# Fitting a nanobody to an OmpR/PhoB-type domain

How can one binder accommodate charged side chains, aromatic rings and exposed backbone within a single small patch? That was the problem posed by this site on an OmpR/PhoB-type domain-containing protein from Kitasatospora.

Target sequence: MDRKEPVEQPQGPLTAFGGRLALDPDARTATVDGRAVPLTYQDVRGLRTLIELGEGLHDARDVLLYGWGAWTDPRELRYPMAVLRAKLGEPWWIVRDGDRYGLRPPGPPPSGRLPS

Starting nanobody: QVQLQESGGGLVQAGGSLRLSCAASGRTFSINVMGWFRQAPGKEREFVATIHLIYGSTYYTDSVKGRFTISRDNAKNTVYLQMNSLKPDDTAVYYCAALAKESTPDGNPYLKIYWGQGTQVTVSS

A model of the two together, with the target as the first chain:
Amino acid sequence: MDRKEPVEQPQGPLTAFGGRLALDPDARTATVDGRAVPLTYQDVRGLRTLIELGEGLHDARDVLLYGWGAWTDPRELRYPMAVLRAKLGEPWWIVRDGDRYGLRPPGPPPSGRLPS
Amino acid sequence: QVQLQESGGGLVQAGGSLRLSCAASGRTFSINVMGWFRQAPGKEREFVATIHLIYGSTYYTDSVKGRFTISRDNAKNTVYLQMNSLKPDDTAVYYCAALAKESTPDGNPYLKIYWGQGTQVTVSS
Repeated sequence: MDRKEPVEQPQGPLTAFGGRLALDPDARTATVDGRAVPLTYQDVRGLRTLIELGEGLHDARDVLLYGWGAWTDPRELRYPMAVLRAKLGEPWWIVRDGDRYGLRPPGPPPSGRLPS
Repeated sequence: QVQLQESGGGLVQAGGSLRLSCAASGRTFSINVMGWFRQAPGKEREFVATIHLIYGSTYYTDSVKGRFTISRDNAKNTVYLQMNSLKPDDTAVYYCAALAKESTPDGNPYLKIYWGQGTQVTVSS
């Protein structure tokens, strides 16, 4: 059996939003608009899940089940998402609407409008 | 597109043990999580245990912690539920479940849960 086995998932780097967001699960590091962000094991699972579920908002039950295998109260996603959101850059990469969560890049990438 | 077949159910006395098996077939490459649910007479289907097929992490409902163990054999696309110290309250039809990520025709991902047919577990006092 080779890499087509259904129990093996791709473990390599993932990207989203034209590369503005990248995740290296083995290094447990995200890159956010060129800035490296160290992640815990739980942060990697959360970010990978949101990237793999795709754009838009996702039910917290789906996020918990897909990312952790957890069949539990959807409110248990609040803390992991709050931690991840803070690490990626407040307040705009992780969006929440009730019990739904998703990734959304803040507007256009930062320009050279800062003193340069 | 995924079929699940449970086995190992039966009648056992309280305090006894059973091991349930669930073999997945079909398009199993898309399955991330497998687990067990149960439905007792007159009750709604309830969560029992899950295992994440990539990370190996497990989750259990409170009433079975310390008594039930979920495990996997990835080469056989099979998960097991070892049930020890069985109680009459464990009597139920046990259903295997598999969580798969699939795509719409437009290429948008979504999650789908596949269910087995169920296997009866009866624990006599």

All structures and binding outcomes here were predicted by computer, not measured. Numbering runs sequentially along each chain, without an antibody scheme.

The target offered helical residues, including R45, R48, E52, L65 and Y66, and a loop bearing G69, A70 and W71. The nanobody met them with its framework and its three binding loops, CDR1 to CDR3. Each mutant was made from the running best and compared with it.

## The CDR2 tyrosines and the CDR3 rim

Y55F removed the hydroxyl from a binder tyrosine that lay against target R45 and hydrogen-bonded to R48. Predicted binding was essentially unchanged, so tyrosine stayed. Phenylalanine rested against both arginines and target Q11, suggesting that the ring mattered more than the hydrogen bond.

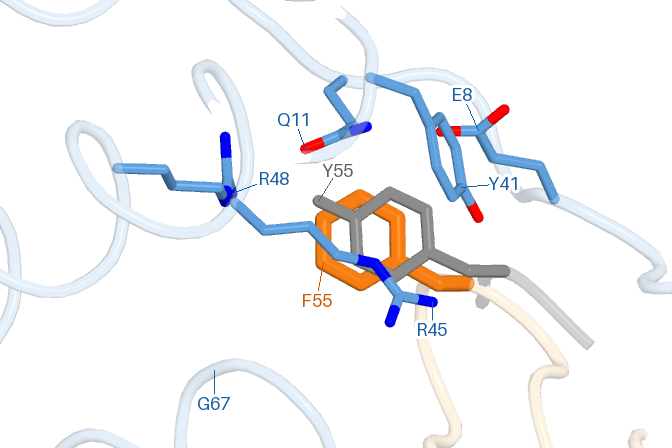
Y55F near target Q11, R45 and R48, with the old side chain gray, the new one orange and target residues blue. The close-ups each come from a single predicted structure, whose polar contacts are dashed; the text follows the consensus of the predictions, so the two can differ.

Y59A cut away the ring that covered target A70. The mutant came out behind in the prediction and was dropped. Alanine made no lasting contact and the binder shifted, so the ring probably helped seat it.

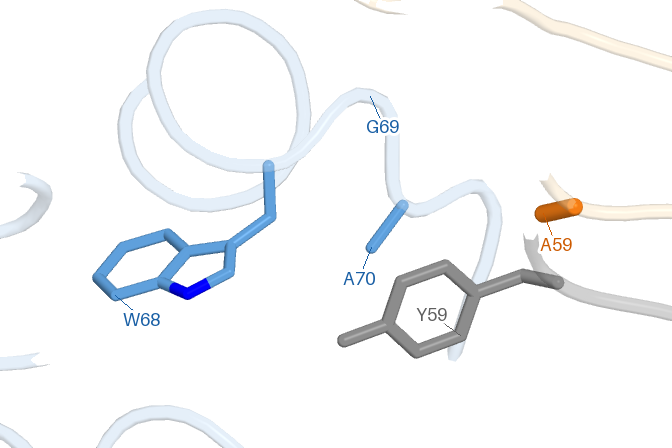
Y59A beside target W68, G69 and A70.

N108R altered a CDR3 residue with no consistent target partner. Predicted affinity was higher, and the mutant became the running best. Arginine only grazed target E55. Charge attraction may have helped, but so faint a contact explained little.

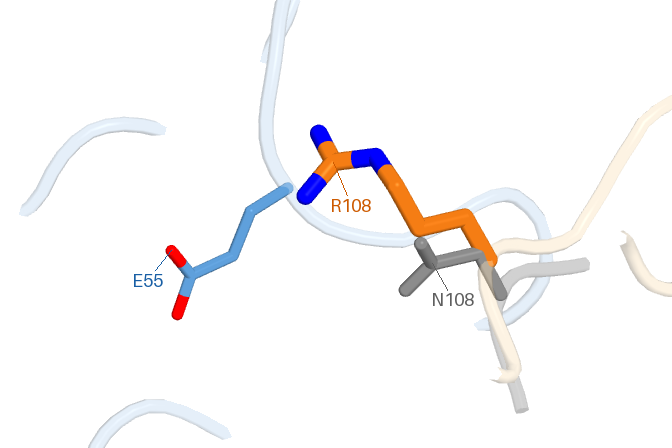
N108R with target E55.

T58Q and Y59F came together, changing a threonine that made no steady contact and the tyrosine on target A70. The pair scored level with the running best and was not kept. Q58 stayed unengaged, while F59 lay along target W68, G69 and A70. Here too, a ring appeared sufficient without its hydroxyl.

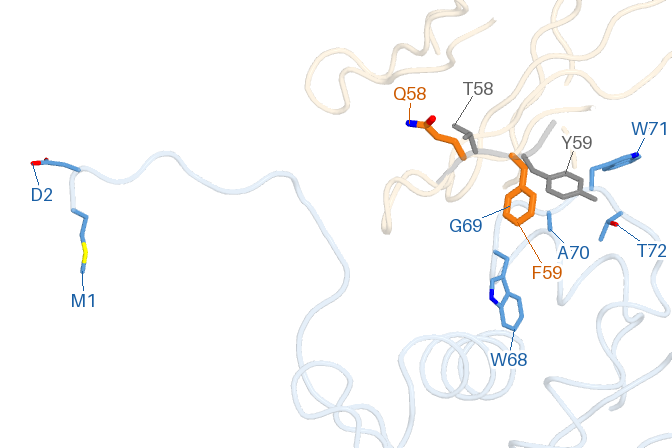
T58Q and Y59F near target W68, G69, A70 and W71.

## Around target Y66 and the charged helix

K101Y replaced a CDR3 lysine that leaned on target Y66 and hydrogen-bonded to the backbone of E52. It was predicted to destabilize the complex greatly and was discarded. Tyrosine kept the Y66 contact but lost E52, perhaps because a rigid ring could not adapt to both.

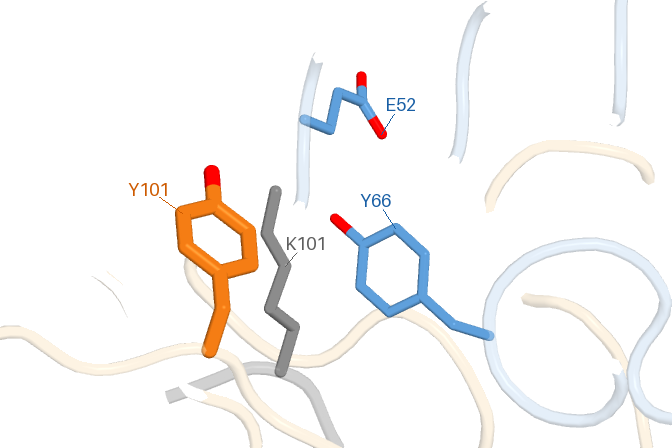
K101Y beside target E52 and Y66.

H52E was paired with T58L. The binder's histidine had hydrogen-bonded to the backbone of target Y66 and touched W68, while T58 had no steady partner. The mutant scored far below the running best. The new glutamate formed a salt bridge with target R45 and touched W68 and G69, and L58 remained unengaged. The lost backbone bond was a plausible cause, though neither mutation was tested alone.

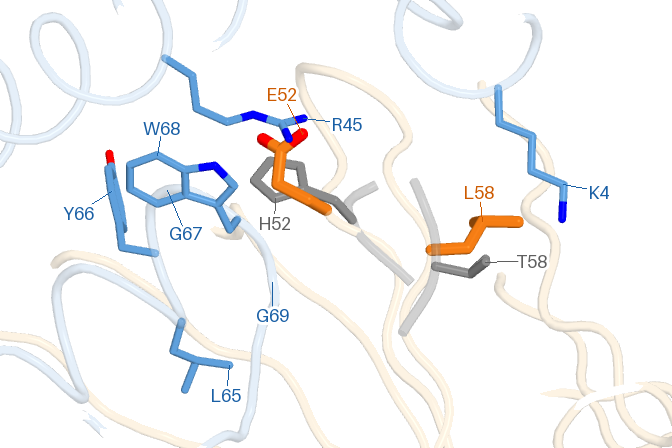
H52E and T58L with target R45, Y66, W68 and G69.

G56K, at a CDR2 position without lasting contacts, was combined with K101Y, again replacing the lysine on target E52 and Y66. Predicted binding was sharply reduced, and neither was kept. K56 found no partner and Y101 touched only Y66. Given its earlier result, K101Y could account for the loss.

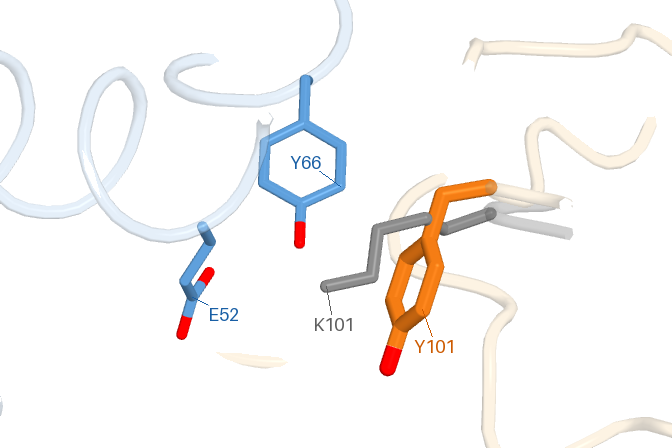
K101Y in the double mutant, with target E52 and Y66.

Y55R put a positive charge in place of the ring lying on target R45. It came out far behind in the prediction. Although arginine made a salt bridge with target E52, it sat close to R45 and R48, and binder H52 lost contact with target W68. Repulsion probably outweighed the new pairing.

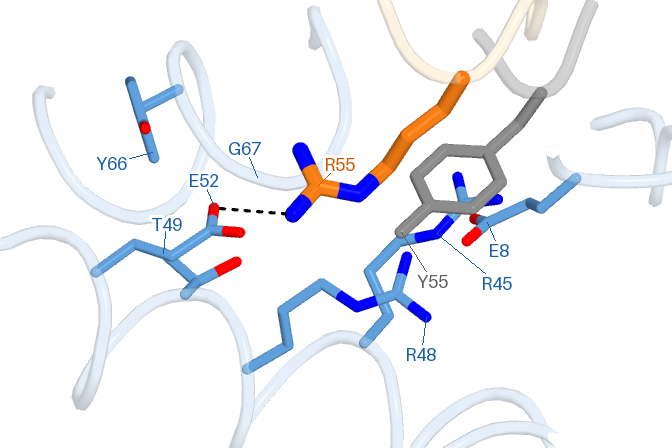
Y55R among target R45, R48 and E52.

## From the target's tryptophans to E52

I113M changed a CDR3 residue that rested on target W71. It was predicted to stabilize the complex and was carried forward. Methionine only brushed target L65 and W71, so the contacts did not explain the gain.

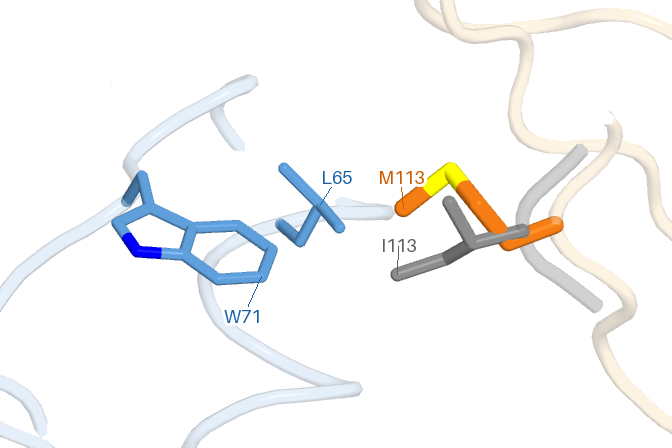
I113M near target L65 and W71.

H52F substituted a nonpolar ring for the histidine that touched target W68 and bonded to the Y66 backbone. The mutant scored far below the running best and could not be placed reliably on the target. Phenylalanine's side chain cannot make that hydrogen bond, which may explain the loss.

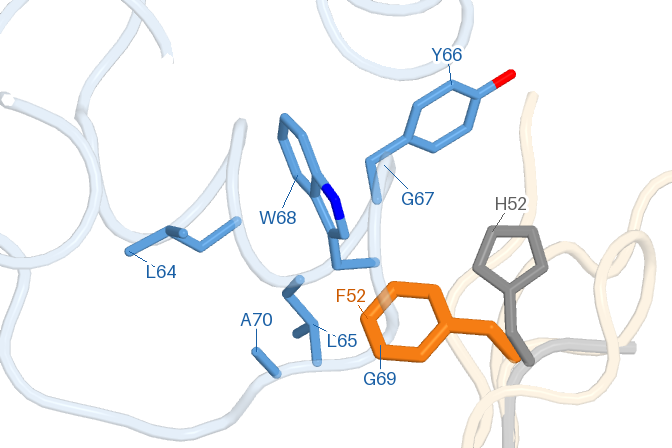
H52F laid onto the earlier design's pose, near target Y66, G67 and W68.

I54R and K101L arrived together. Binder I54 had skimmed target V7, E8 and Q9, while K101 held the E52 backbone and touched Y66. Predicted binding improved, and both entered the running best. R54 formed a salt bridge with target E52 and lay against R48 despite their like charges. L101 nestled against E52 and Y66, suggesting that a non-aromatic chain could serve there without lysine's hydrogen bond. Neither mutation could be credited separately.

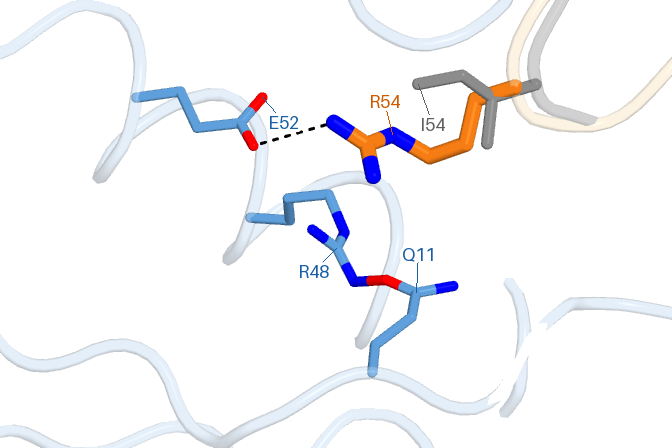
I54R with target Q11, R48 and E52.

## Along target L65 and Y66

L99Y and L111I changed two CDR3 leucines, the first on target L65 and Y66, the second on L53, D62 and Y66. Predicted affinity was far lower, and both leucines stayed. No dependable pose emerged. Added bulk at 99 or altered branching at 111 may have spoiled a close hydrophobic fit.

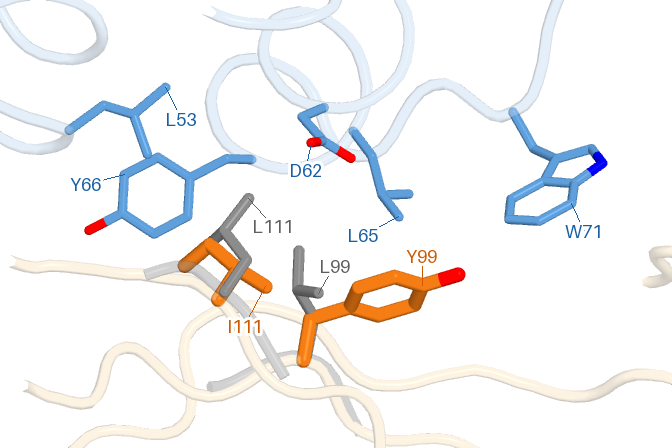
L99Y and L111I laid onto the earlier design's pose, with target L53, D62, L65 and Y66.

H52R put a long, charged side chain where histidine met target W68 and the Y66 backbone. It came out far behind in the prediction. Arginine paired with target E8, bonded to the G67 backbone and touched W68 and G69, but also approached the like charges of R45 and R48. No replacement at 52 had reproduced the Y66 backbone bond, pointing to histidine's particular geometry.

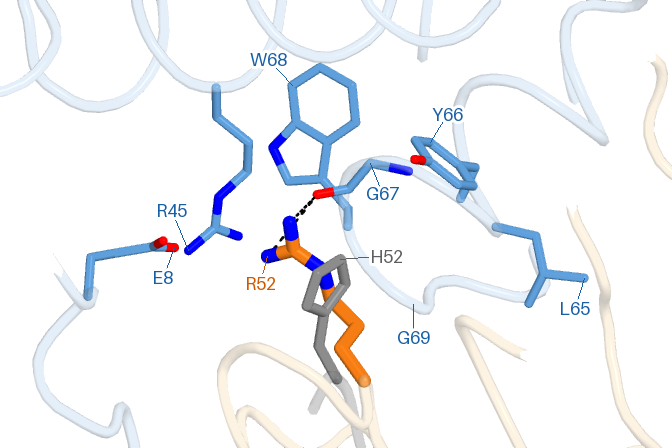
H52R among target E8, R45, G67 and W68.

N32L replaced a CDR1 asparagine that touched target Y66 and, in the running best, hydrogen-bonded to its backbone. Predicted binding was greatly reduced, so asparagine stayed. Leucine preserved the contact without the bond, the binder shifted, and its H52 slipped off target W68. The bond probably helped hold the loops in register.

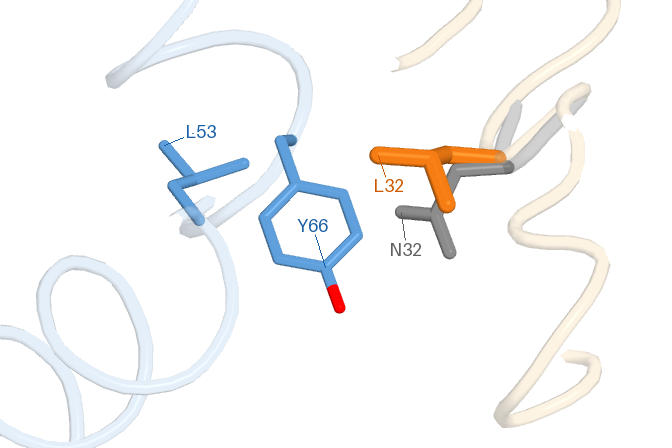
N32L near target L53 and Y66, with the old binder laid onto the new pose.

## The target's arginines and the G69 loop

Y55W enlarged the ring that touched target E8 and R45 and bonded to R48, while L99V shortened the leucine on target L65 and Y66. The pair scored below the running best. W55 lay against target Y41, R45 and R48, and V99 reached only L65. Lost packing on Y66 may have been the cost, but tryptophan could also have contributed.

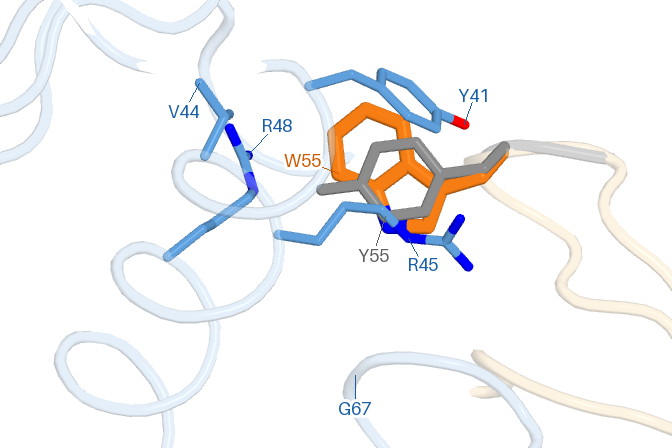
Y55W near target Y41, R45 and R48, with the old binder laid onto the new pose.

T50A and S57E replaced two CDR2 residues that hydrogen-bonded to the target's G69 backbone and R45, respectively. Predicted affinity was lower, and both mutations were dropped. A50 scarcely reached G69, while E57 formed a salt bridge with R45. That pairing possibly failed to repay the lost backbone bond, though the two effects were not separated.

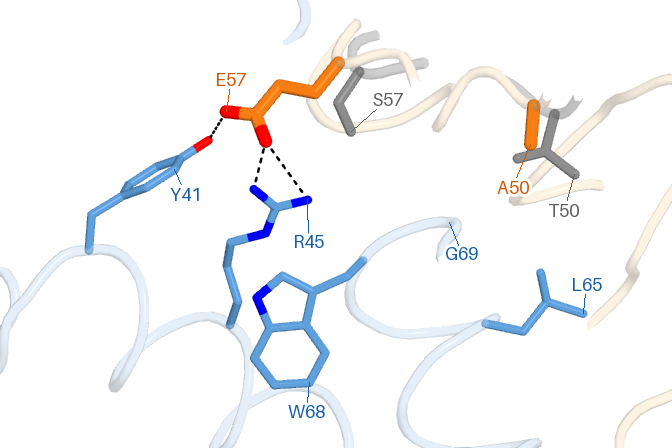
T50A and S57E with target R45 and G69.

## The CDR3 rim and CDR1

R108N restored the original asparagine where the binder's arginine now had no steady contact. Predicted binding was about the same, so arginine remained. Asparagine was equally unengaged, suggesting that arginine's earlier benefit depended on context or was not robust.

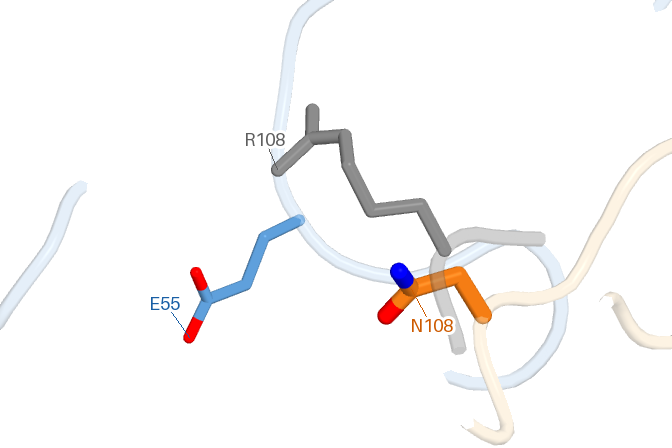
R108N with target E55.

V33L lengthened a CDR1 side chain resting on target L65 and G69. It came out roughly even in the prediction and was not adopted. Leucine kept both contacts while the pose shifted, apparently making room for the extra carbon.

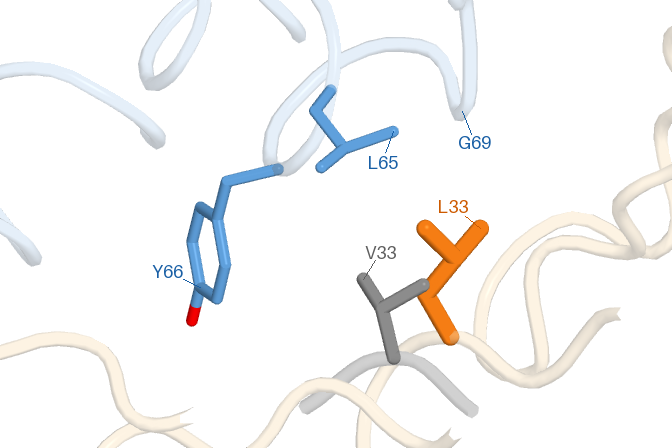
V33L beside target L65, Y66 and G69.

## The whole interface

The best design carried I54R, K101L, N108R and I113M, and its predicted binding was far better than that of the starting nanobody.

Final sequence: QVQLQESGGGLVQAGGSLRLSCAASGRTFSINVMGWFRQAPGKEREFVATIHLRYGSTYYTDSVKGRFTISRDNAKNTVYLQMNSLKPDDTAVYYCAALALESTPDGRPYLKMYWGQGTQVTVSS

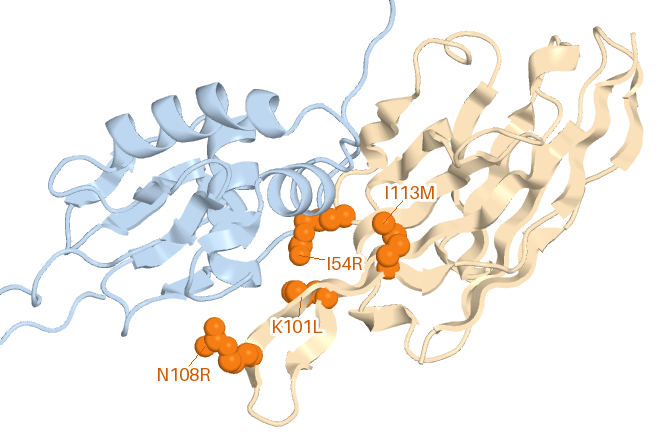
The final complex, with the target pale blue, the binder pale orange and the side chains changed from the start as orange spheres.

The predictions favored a binder whose compact polar side chains met the target's backbone: N32 and H52 at target Y66 and, less certainly, T50 at G69. Around those bonds they favored aliphatic packing, with binder V33, L99, L101 and L111 surrounding target L65 and Y66. Framework F37 and F47 covered target W71 but were never varied.

Binder positions 55 and 59 suited tyrosine or phenylalanine. Arginine at 54, reaching target E52, was favored alongside leucine at 101, while the gains at 108 and 113 offered no clear chemical rule. The predictions argued against arginine at 55, tyrosine at 101, removing the ring at 59, and giving up a backbone hydrogen bond at 32 or 52, even where a new salt bridge appeared in exchange.